The target is a STAS/SEC14 domain-containing protein from a Cytophagales bacterium, and the chain studied may be one domain of a longer protein. The binder is a nanobody, a single antibody domain that reaches its target mainly through three loops, CDR1 to CDR3. Nothing here was measured: the structures, and every effect described, come from computation.

Target sequence: MVQTSEVLFENRSITLAWDHKGQFLHVEWKGFANNEGYREILLKQIELTREKRARRILYDLRNMGVVSRDNQAYTNEEYFPAVSRAGNKVAAIVVPENVFGEMSVSAIMGARNEALFQAQIFDDPGPAKAWLEKT

Starting nanobody sequence: DVQLQASGGGSVQAGGSLRLSCVASQNINSFWLMGWYRQVPGSQRERVALINRESTTIAGSVEGRFTISRDNAKNSIYLQMNNLKPEDSAVYYCRALSTREYWGQGTQVTVSS

Co-folded model of the target and the binder:
Amino acid sequence: MVQTSEVLFENRSITLAWDHKGQFLHVEWKGFANNEGYREILLKQIELTREKRARRILYDLRNMGVVSRDNQAYTNEEYFPAVSRAGNKVAAIVVPENVFGEMSVSAIMGARNEALFQAQIFDDPGPAKAWLEKT
Amino acid sequence: DVQLQASGGGSVQAGGSLRLSCVASQNINSFWLMGWYRQVPGSQRERVALINRESTTIAGSVEGRFTISRDNAKNSIYLQMNNLKPEDSAVYYCRALSTREYWGQGTQVTVSS
């Protein structure tokens, strides 16, 4: 089987990859990022979304940690509009496995402008990838 | 201040069905995520099903047997449990999540072989 994924950026907190088969940006959170690191990652995601013209994004948030209130606001007020302008229309969200990640993601998504993109939840990346490939 | 009241548990024979209900004291659109969890004595709670306004997901162990739904007018979510097995016996809790986490008191499901 031909490898379909290309790592575009990686550090201790995140892997950003392009899935050639599904034509989506694969965002895999691996752990904690401090406030500055979080914003740098989001800026990189906007850049890569624009570069790849990524209509679809998979957010694998299973290992995501807490996000500060300031960065929750930044995500909603700056990141989501910017990534939407860059072409994103659809997101698959694999929910965090720990309560602190869940609470952060809930606060972010609860304040989200739902008109910017469609989102669907999953508890496993396999079904999430399959859904994105058909959407 | 947010209250979740779960009901609908009971005893059934294996192969039977039950429908759990969870009524929230406020509009459920204020929660991004709601769901059902279950716990057997001595174990940690496990995720069974999640729902929001846009989608649902079901744990692999109950896929094809359980479905989750919501009714905004009644401020409720539901868990339809079909083809029940003895290993489904547990206390079932509903949960709502926004900037805070809220749990219902739970409802017992007992499935006898």
């Amino acid at each position: 089987m031909v490898q379909t994924s290309e790592v575009l950026f990686e550090n201790r907190s995140i892997t950003l990859a392009w899935d050639h088969k599904g034509q989506f940006l694969h965002v895999e959170w691996k752990g904690f990022a401090n406030n500055e690191g979080y914003r740098e990652i989001l800026l990189k995601q906007i850049e890569l979304t624009r570069e790849k013209r990524a209509r679809r994004i998979l957010y694998d948030l299973r290992n995501m940690g807490v996000v500060s209130r300031d960065n929750q606001a930044y995500t909603n007020e700056e990141y989501f509009p910017a990534v939407s302008r860059a072409g994103n229309k659809v997101a698959a969200i694999v929910v965090p496995e720990n309560v602190f990640g869940e609470m952060s993601v809930s606060a972010i998504m609860g304040a989200r402008n739902e008109a910017l993109f469609q989102a669907q939840i999953f508890d496993d990346p396999g079904p999430a990838k399959a859904w994105l490939e058909k959407t | 201040d947010v209250q979740l009241q779960a009901s609908g548990g009971g005893s059934v024979q294996a192969g039977g069905s039950l429908r759990l209900s969870c009524v929230a004291s406020q509009n459920i659109n204020s929660f991004w995520l709601m769901g059902w969890y279950r716990q057997v004595p001595g174990s940690q709670r496990e995720r069974v099903a999640l729902i929001n306004r846009e989608s649902t997901t079901i744990a692999g162990s109950v896929e094809g047997r359980f479905t989750i739904s919501r009714d905004n007018a009644k401020n409720s979510i539901y868990l339809q449990m079909n083809n029940l097995k003895p290993e489904d016996s547990a206390v079932y809790y509903c949960r709502a999540l926004s900037t805070r986490e809220y749990w219902g008191q739970g409802t017992q499901v007992t499935v006898s072989s």

Residues are numbered sequentially along each chain, not by an antibody scheme. The site on the target combined a helical face (Val99, Glu102, Met103, Val105, Ser106, Ala107, Met109, Gly110), strand residues (Ile93, Ala119, Gln120, Ile121, Phe122) and nearby loops (Val95, Pro96, Arg112, Glu114, Asp123). It was therefore largely greasy, with charged residues set around it.

In the starting model, the binder's Trp32 in CDR1 lay against target Val105, Ser106, Met109 and Ile121. Arg47, in the framework, and Arg95, in CDR3, both formed salt bridges with target Glu102. In CDR2, Arg53 paired with target Glu114 and Glu54 with target Arg112, while Ser55 and Thr57 lined the strand around Ile121. Leu97 in CDR3 rested on target Glu102, Met103 and Ser106. This design was the first reference.

## Round 1: R95N

The mutation replaced Arg95 in CDR3, whose positive side chain formed a salt bridge with target Glu102. The variant was predicted to bind much more weakly, and the reference stayed as it was. Asn95 could not be placed reliably against the target. Asparagine is polar but uncharged, so the loss of the ionic pair with Glu102 is a likely reason.

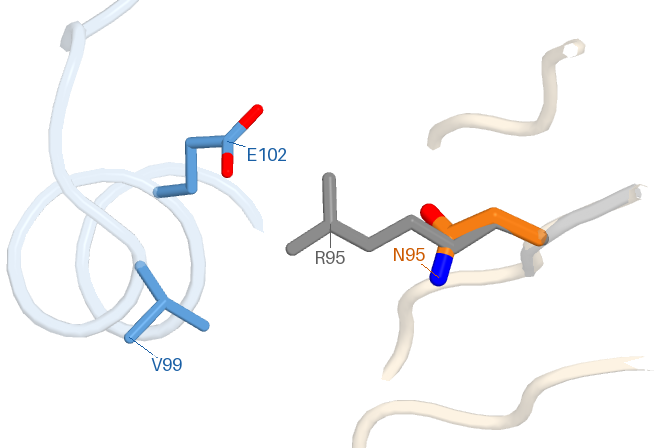
R95N laid onto the earlier design's pose, with the old side chain in gray, the new one in orange and target residues Val99 and Glu102 in blue. Dashes in these pictures mark polar contacts in a single prediction; some don't hold up in repeat predictions, and the text doesn't count them.

## Round 2: E54S

Glu54, in CDR2, formed a salt bridge with target Arg112 and a hydrogen bond to the backbone of target Ala119, although it also sat near the like-charged Glu114. With serine in its place, predicted affinity decreased sharply, and the reference was kept. The model gave no dependable position for Ser54. Serine is short and neutral and cannot pair with Arg112, which probably mattered more than any relief from Glu114.

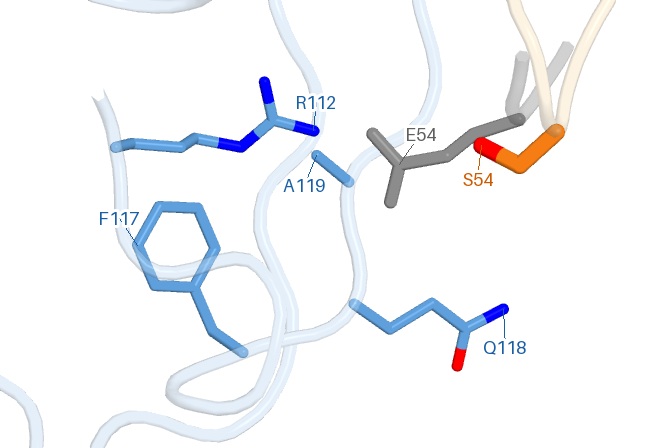
E54S in close-up, with target residues Arg112, Phe117, Gln118 and Ala119.

## Round 3: T57I and I58F

Two neighboring CDR2 residues changed together. Thr57 rested on target Ile121 and Phe122, while Ile58 only grazed target Asp123. The pair came out ahead in the prediction and became the new reference. Ile57 kept both contacts and added Asp123, while Phe58 remained at the margin. Trp32 also gained contact with target Ile93, although Arg47, Leu50 and Asn52 each lost a contact. A greasier residue at 57 plausibly suits Ile121 and Phe122, but the separate shares of the two mutations are unknown.

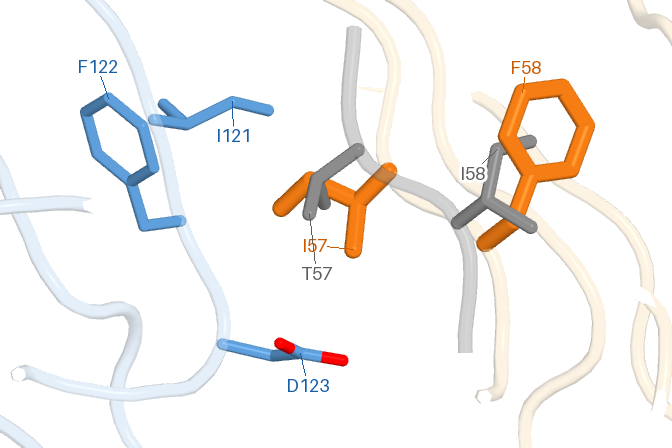
T57I and I58F in close-up, with target residues Ile121, Phe122 and Asp123.

## Round 4: R100E

Arg100, in CDR3, had only a marginal contact with target Met103. Reversing its charge was computed to be strongly unfavorable, so the reference did not change. Glu100 kept no steady contact, Trp32 lost Ile93, and Leu97 lost Met103. These losses look small beside the size of the drop. One possible reason is that a negative charge is unwelcome in a loop that works close to the acidic Glu102.

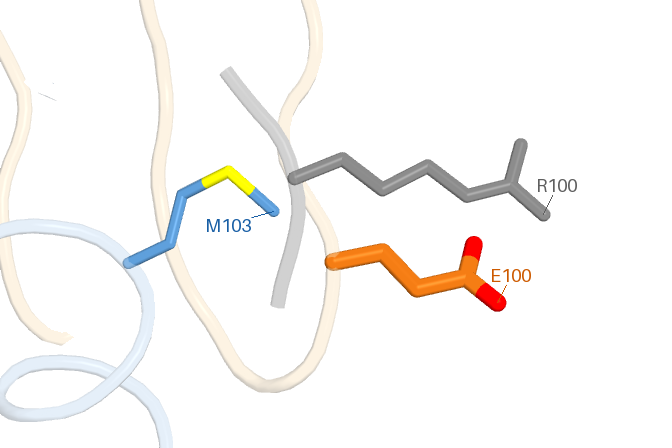
R100E in close-up, with target residue Met103.

## Round 5: W32P

Trp32, in CDR1, touched more of the target than any other binder residue, lying against Ile93, Val105, Ser106, Met109 and Ile121. Its replacement by proline came out far behind in the prediction, and the reference was retained. Pro32 had no trustworthy placement. Proline is much smaller and not aromatic, so it probably could not cover the same greasy surface.

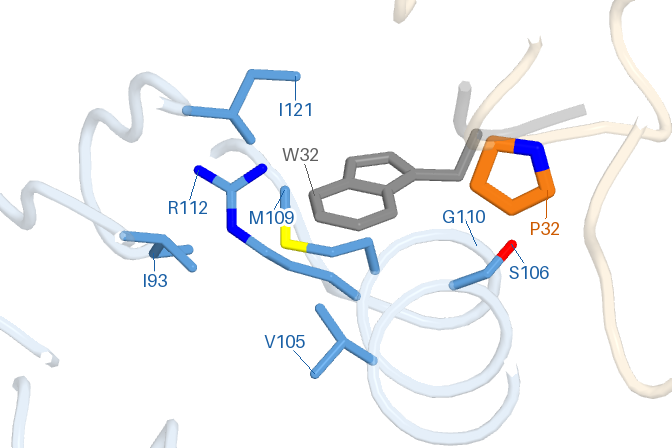
W32P in close-up, with target residues Ile93, Val105, Ser106, Met109, Gly110, Arg112 and Ile121.

## Round 6: T99G

Thr99, in CDR3, rested on target Ala107. The mutation removed its side chain altogether. This variant was predicted to bind more tightly than the reference and replaced it. The backbone of Gly99 now formed a hydrogen bond to target Ser106, a bond that the backbone of Leu97 had made before. Leu97 also lost Met103, and Ser55 lost Gln120. Since several contacts disappeared, the gain is not obvious from a tally; glycine's small size and flexibility may have favored the new backbone bond.

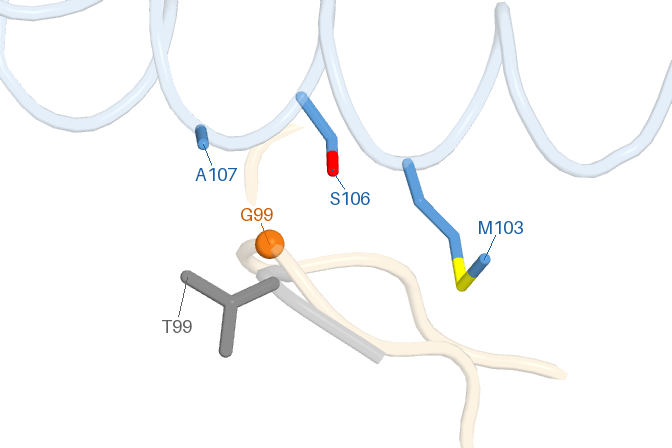
T99G in close-up, with target residues Met103, Ser106 and Ala107.

## Round 7: W32I and G99Q

This round changed Trp32, with its broad contact across Ile93, Val105, Ser106, Met109 and Ile121, together with Gly99, whose backbone was bonded to Ser106. Predicted affinity decreased by a wide margin, and the reference carried on unchanged. Neither new residue was positioned with any certainty. Isoleucine is greasy but smaller than tryptophan and lacks its ring, while glutamine restores bulk at 99. Either change could have contributed, and the round does not separate them.

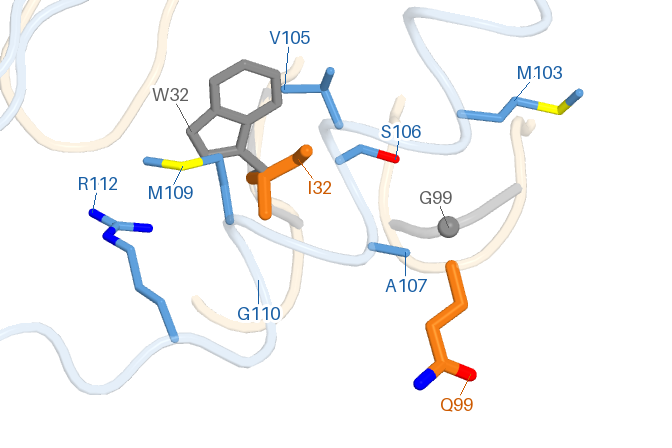
W32I and G99Q laid onto the earlier design's pose, with target residues Met103, Val105, Ser106, Ala107, Met109, Gly110 and Arg112.

## Round 8: R95G

Arg95 was changed again, this time to glycine, while its salt bridge with target Glu102 was still in place. The variant was computed to be highly unfavorable, leaving the reference as before. The model could not settle Gly95 at the interface. Glycine has no side chain to answer the charge on Glu102, which agrees with the result for asparagine here.

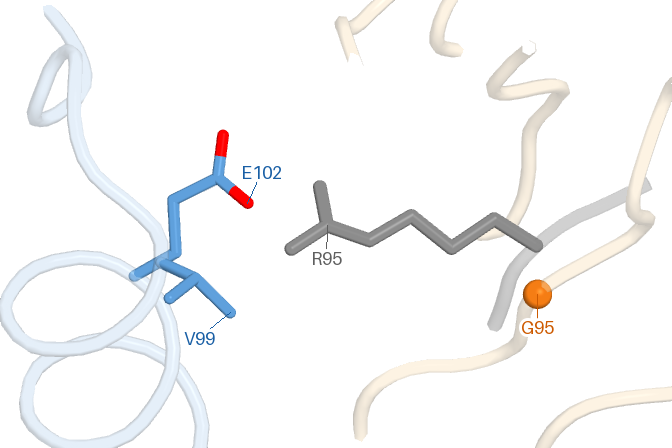
R95G in close-up, with target residues Val99 and Glu102.

## Round 9: S55G

Ser55, in CDR2, touched target Ile121 and used its side chain for a hydrogen bond to that residue's backbone. Without the side chain, the design was predicted to bind far more weakly, and the reference was not replaced. Gly55 had no well-defined pose. Glycine cannot make the side-chain hydrogen bond, and that loss is the simplest explanation.

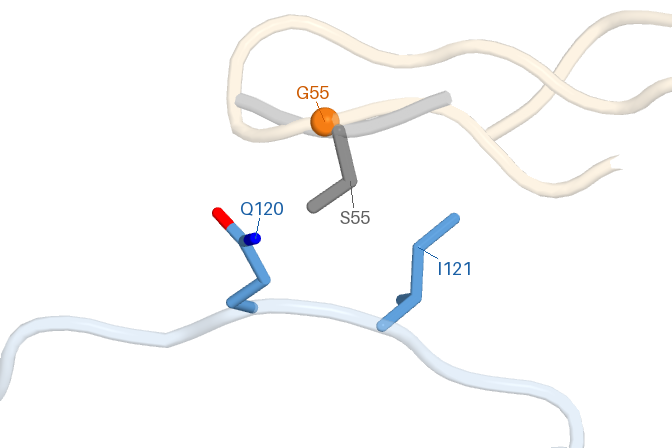
S55G in close-up, with target residues Gln120 and Ile121.

## Round 10: S55Y and L97F

Ser55, with its contact and hydrogen bond at Ile121, became tyrosine, and Leu97 in CDR3, which rested on target Glu102, became phenylalanine. The double mutant fell far behind in the prediction, and the reference held. Neither aromatic residue was located convincingly. Both are considerably larger than the residues they replaced, so crowding is a reasonable suspicion, though it cannot be assigned to one position.

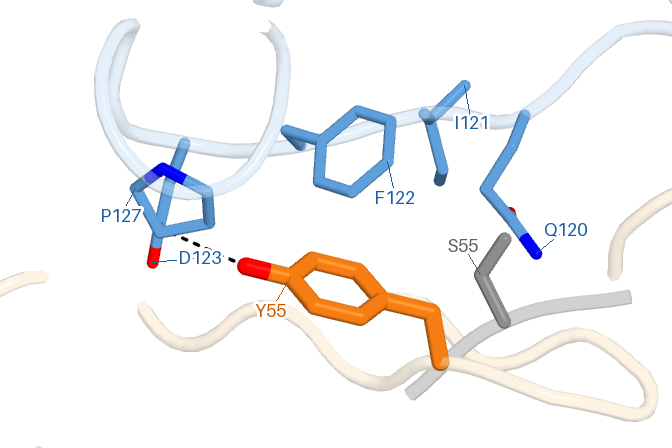
S55Y in close-up, with target residues Gln120, Ile121, Phe122, Asp123 and Pro127.

## Round 11: F58R and S98T

Both positions sat at the edge of the interface: Phe58 was only just within reach of target Asp123, and Ser98 of target Ser106. Even so, predicted affinity dropped steeply, and the reference remained in use. No firm placement emerged for Arg58 or Thr98. Contacts this slight do not explain so large a loss, and the two mutations cannot be told apart.

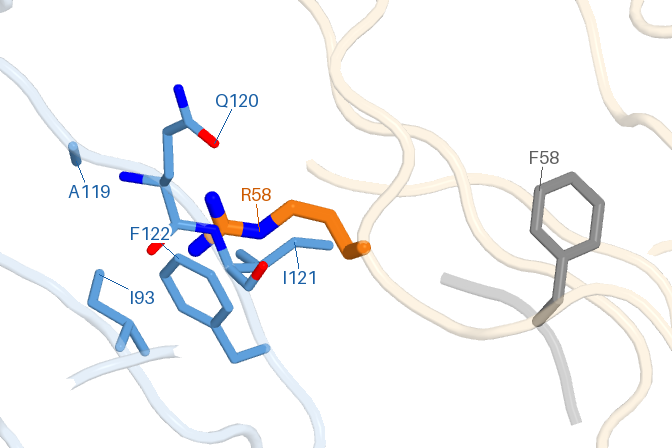
F58R laid onto the earlier design's pose, with target residues Ile93, Ala119, Gln120, Ile121 and Phe122.

## Round 12: W32S and E54D

Trp32 still covered its greasy patch, and Glu54 lay near the like-charged target Glu114 in the current model. Replacing them with serine and aspartate was computed to be markedly unfavorable, and the reference was left alone. Neither substitute was seated reliably. Serine is small and polar, a poor match for the surface under Trp32. Aspartate keeps the charge of glutamate on a shorter side chain, and its own effect stays hidden.

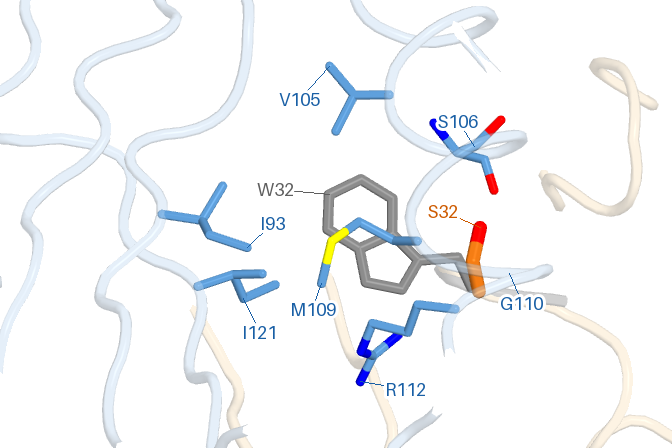
W32S laid onto the earlier design's pose, with target residues Ile93, Val105, Ser106, Met109, Gly110, Arg112 and Ile121.

## Round 13: R53H

Arg53, in CDR2, formed a salt bridge with target Glu114. Its histidine variant came out behind in the prediction, plainly but not drastically, so the reference stood. His53 had only a faint contact with Glu114, while Ser55 regained Gln120. Histidine is shorter than arginine and often uncharged near neutral pH, so a weakened ionic pair is the likely cost.

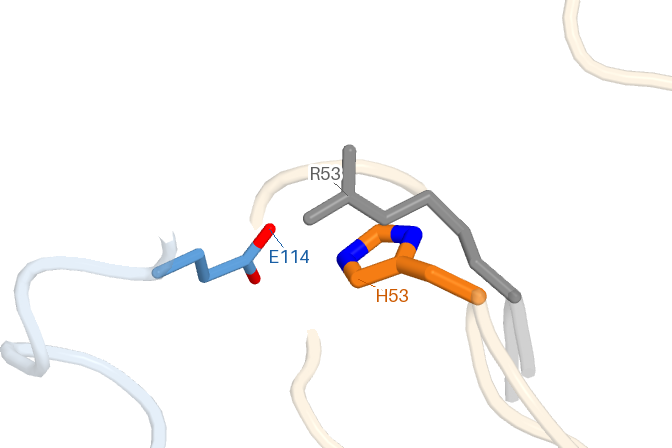
R53H in close-up, with target residue Glu114.

## Round 14: S98N and G99R

Two adjacent CDR3 residues changed: Ser98, which made slight contact with target Ser106, and Gly99, whose backbone was hydrogen-bonded to that same residue. The result was predicted to bind much more weakly, and the reference persisted. Confidence was lacking for both new side chains. Arginine adds a long side chain where glycine had none, which may have disturbed the backbone bond, but Asn98 could also share the blame.

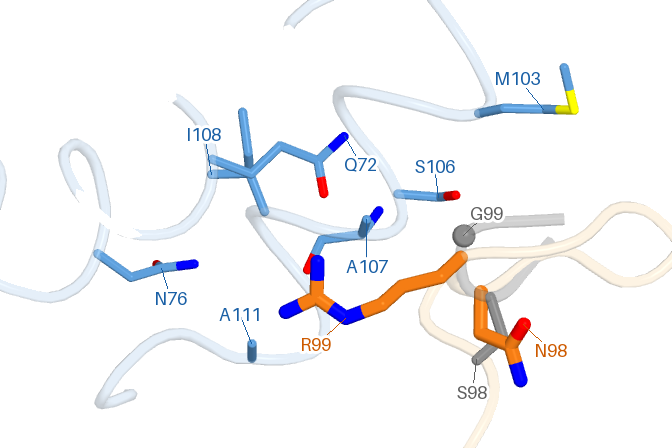
S98N and G99R laid onto the earlier design's pose, with target residues Gln72, Asn76, Met103, Ser106, Ala107, Ile108 and Ala111.

## Round 15: W32F and R95Y

Trp32, on its greasy patch, became phenylalanine, and Arg95, the partner of target Glu102, became tyrosine. Predicted affinity decreased greatly, and the reference was carried forward. The model was unsure of both replacements. Tyrosine has no positive charge for Glu102, and the single mutations at 95 suggest that this alone could be costly. Whether phenylalanine could stand in for tryptophan is therefore unresolved.

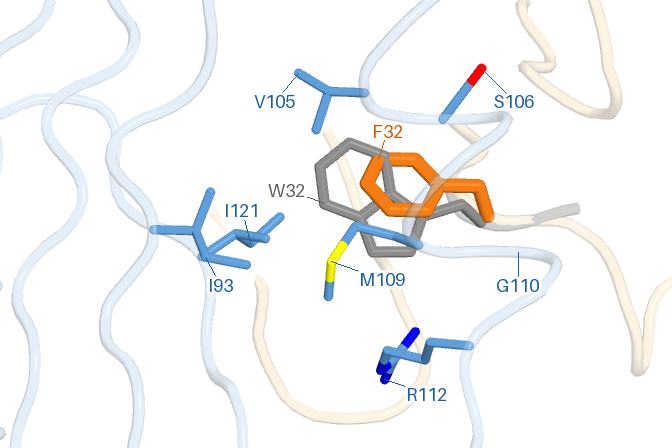
W32F laid onto the earlier design's pose, with target residues Ile93, Val105, Ser106, Met109, Gly110, Arg112 and Ile121.

## Round 16: L97F and R100Y

Leu97 rested on target Glu102, and Arg100 lightly touched target Met103 and Ser106. With phenylalanine and tyrosine there instead, the design was computed to be far less favorable, and the reference was unchanged. Neither aromatic side chain found a credible position. Added bulk at 97 and the lost positive charge at 100 are both possible reasons, and the pair leaves them entangled.

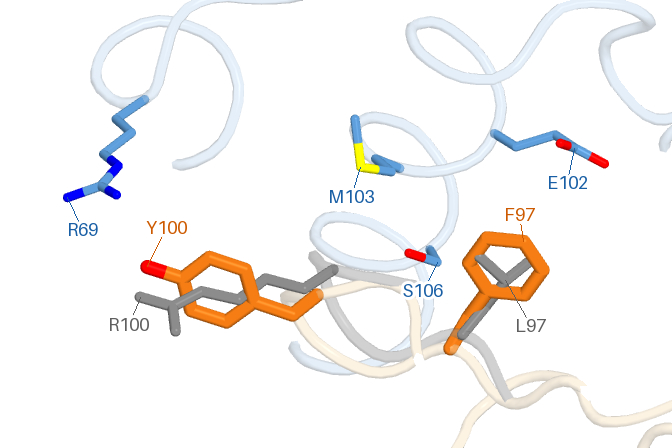
L97F and R100Y laid onto the earlier design's pose, with target residues Arg69, Glu102, Met103 and Ser106.

## Round 17: E54Q and I57V

Glu54 lay close to target Glu114, and Ile57 rested on target Ile121, Phe122 and Asp123. Glutamine and valine took their places. The double mutant was predicted to bind much more weakly, and the reference survived. Gln54 made only fleeting contact with Gln118, Ala119 and Gln120, while Val57 kept Phe122 and Asp123 but lost Ile121. Some contacts were gained elsewhere, including one between Arg47 and the backbone of Pro96. The missing charge at 54 and the smaller side chain at 57 may both have hurt.

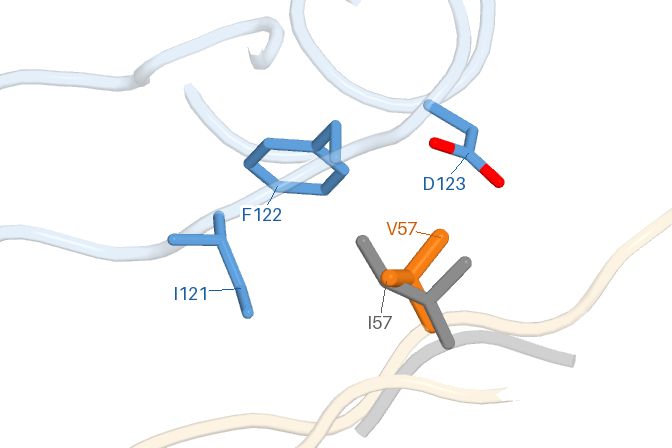
I57V in close-up, with target residues Ile121, Phe122 and Asp123.

## Round 18: R53K and S55N

Arg53 held its salt bridge with target Glu114, and Ser55 its contact and side-chain hydrogen bond at target Ile121. Both changed at once, to lysine and asparagine. The variant came out ahead in the prediction and took over as the reference. Lys53 preserved the salt bridge. Asn55 kept the hydrogen bond to the backbone of Ile121 and rested on Gln120 rather than on Ile121 itself. Both replacements retained the key chemistry of the originals, and the larger polar side chain at 55 may have helped, but the gain belongs to the pair.

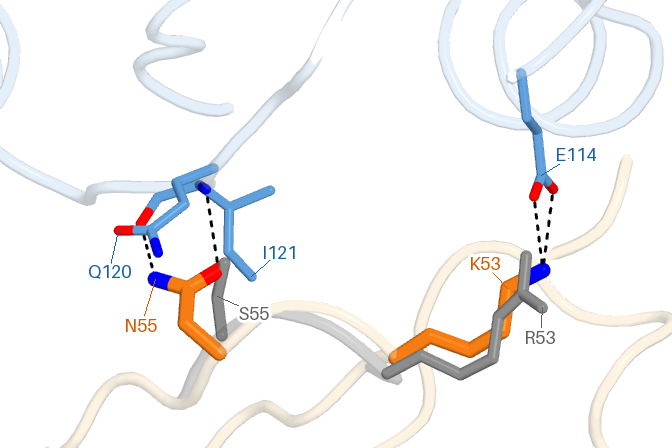
R53K and S55N in close-up, with target residues Glu114, Gln120 and Ile121.

## The best design

The reference after round 18 was the best design overall. It carried R53K, S55N, T57I, I58F and T99G, and was predicted to bind far more tightly than the starting nanobody.

Final nanobody sequence: DVQLQASGGGSVQAGGSLRLSCVASQNINSFWLMGWYRQVPGSQRERVALINKENTIFAGSVEGRFTISRDNAKNSIYLQMNNLKPEDSAVYYCRALSGREYWGQGTQVTVSS

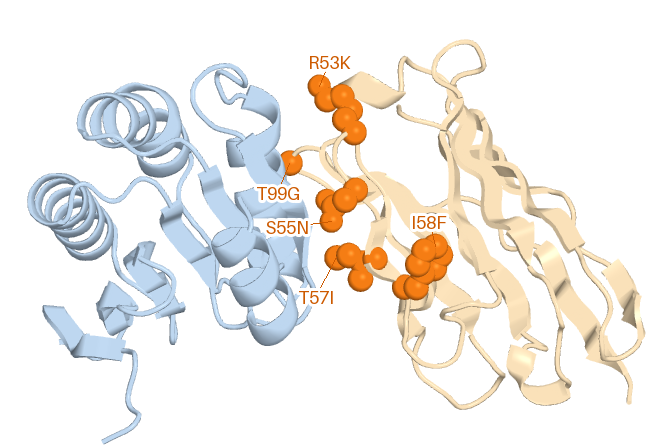
The whole final complex, with the target in pale blue, the binder in pale orange and the side chains that differ from the start as orange spheres.

## What this target favors

The predictions favored a large aromatic residue at binder position 32, over target Ile93, Val105, Ser106, Met109 and Ile121. Tryptophan was never improved upon. Proline failed alone; isoleucine, serine and phenylalanine failed only in company, so the case against them is less certain.

Charge had to match. Position 95 favored arginine opposite Glu102, and position 53 a long, positive side chain opposite Glu114, where lysine served and histidine fell short. Position 54 favored glutamate, which paired with Arg112 in the final model; serine failed alone, while aspartate and glutamine were tested only in pairs. A negative charge at position 100 is best avoided.

Along the strand, position 55 favored a modest polar side chain able to bond to the backbone of Ile121. Glycine was unfavorable, and tyrosine was doubtful. Position 57 appeared to suit isoleucine, against Ile121 and Phe122, though every test there included a second mutation.

In CDR3, position 99 favored glycine, whose backbone bonded to Ser106, and the larger residues tried there fared badly in pairs. Leucine at 97, serine at 98 and phenylalanine at 58 are best kept, with less certainty, because their alternatives were never tested alone.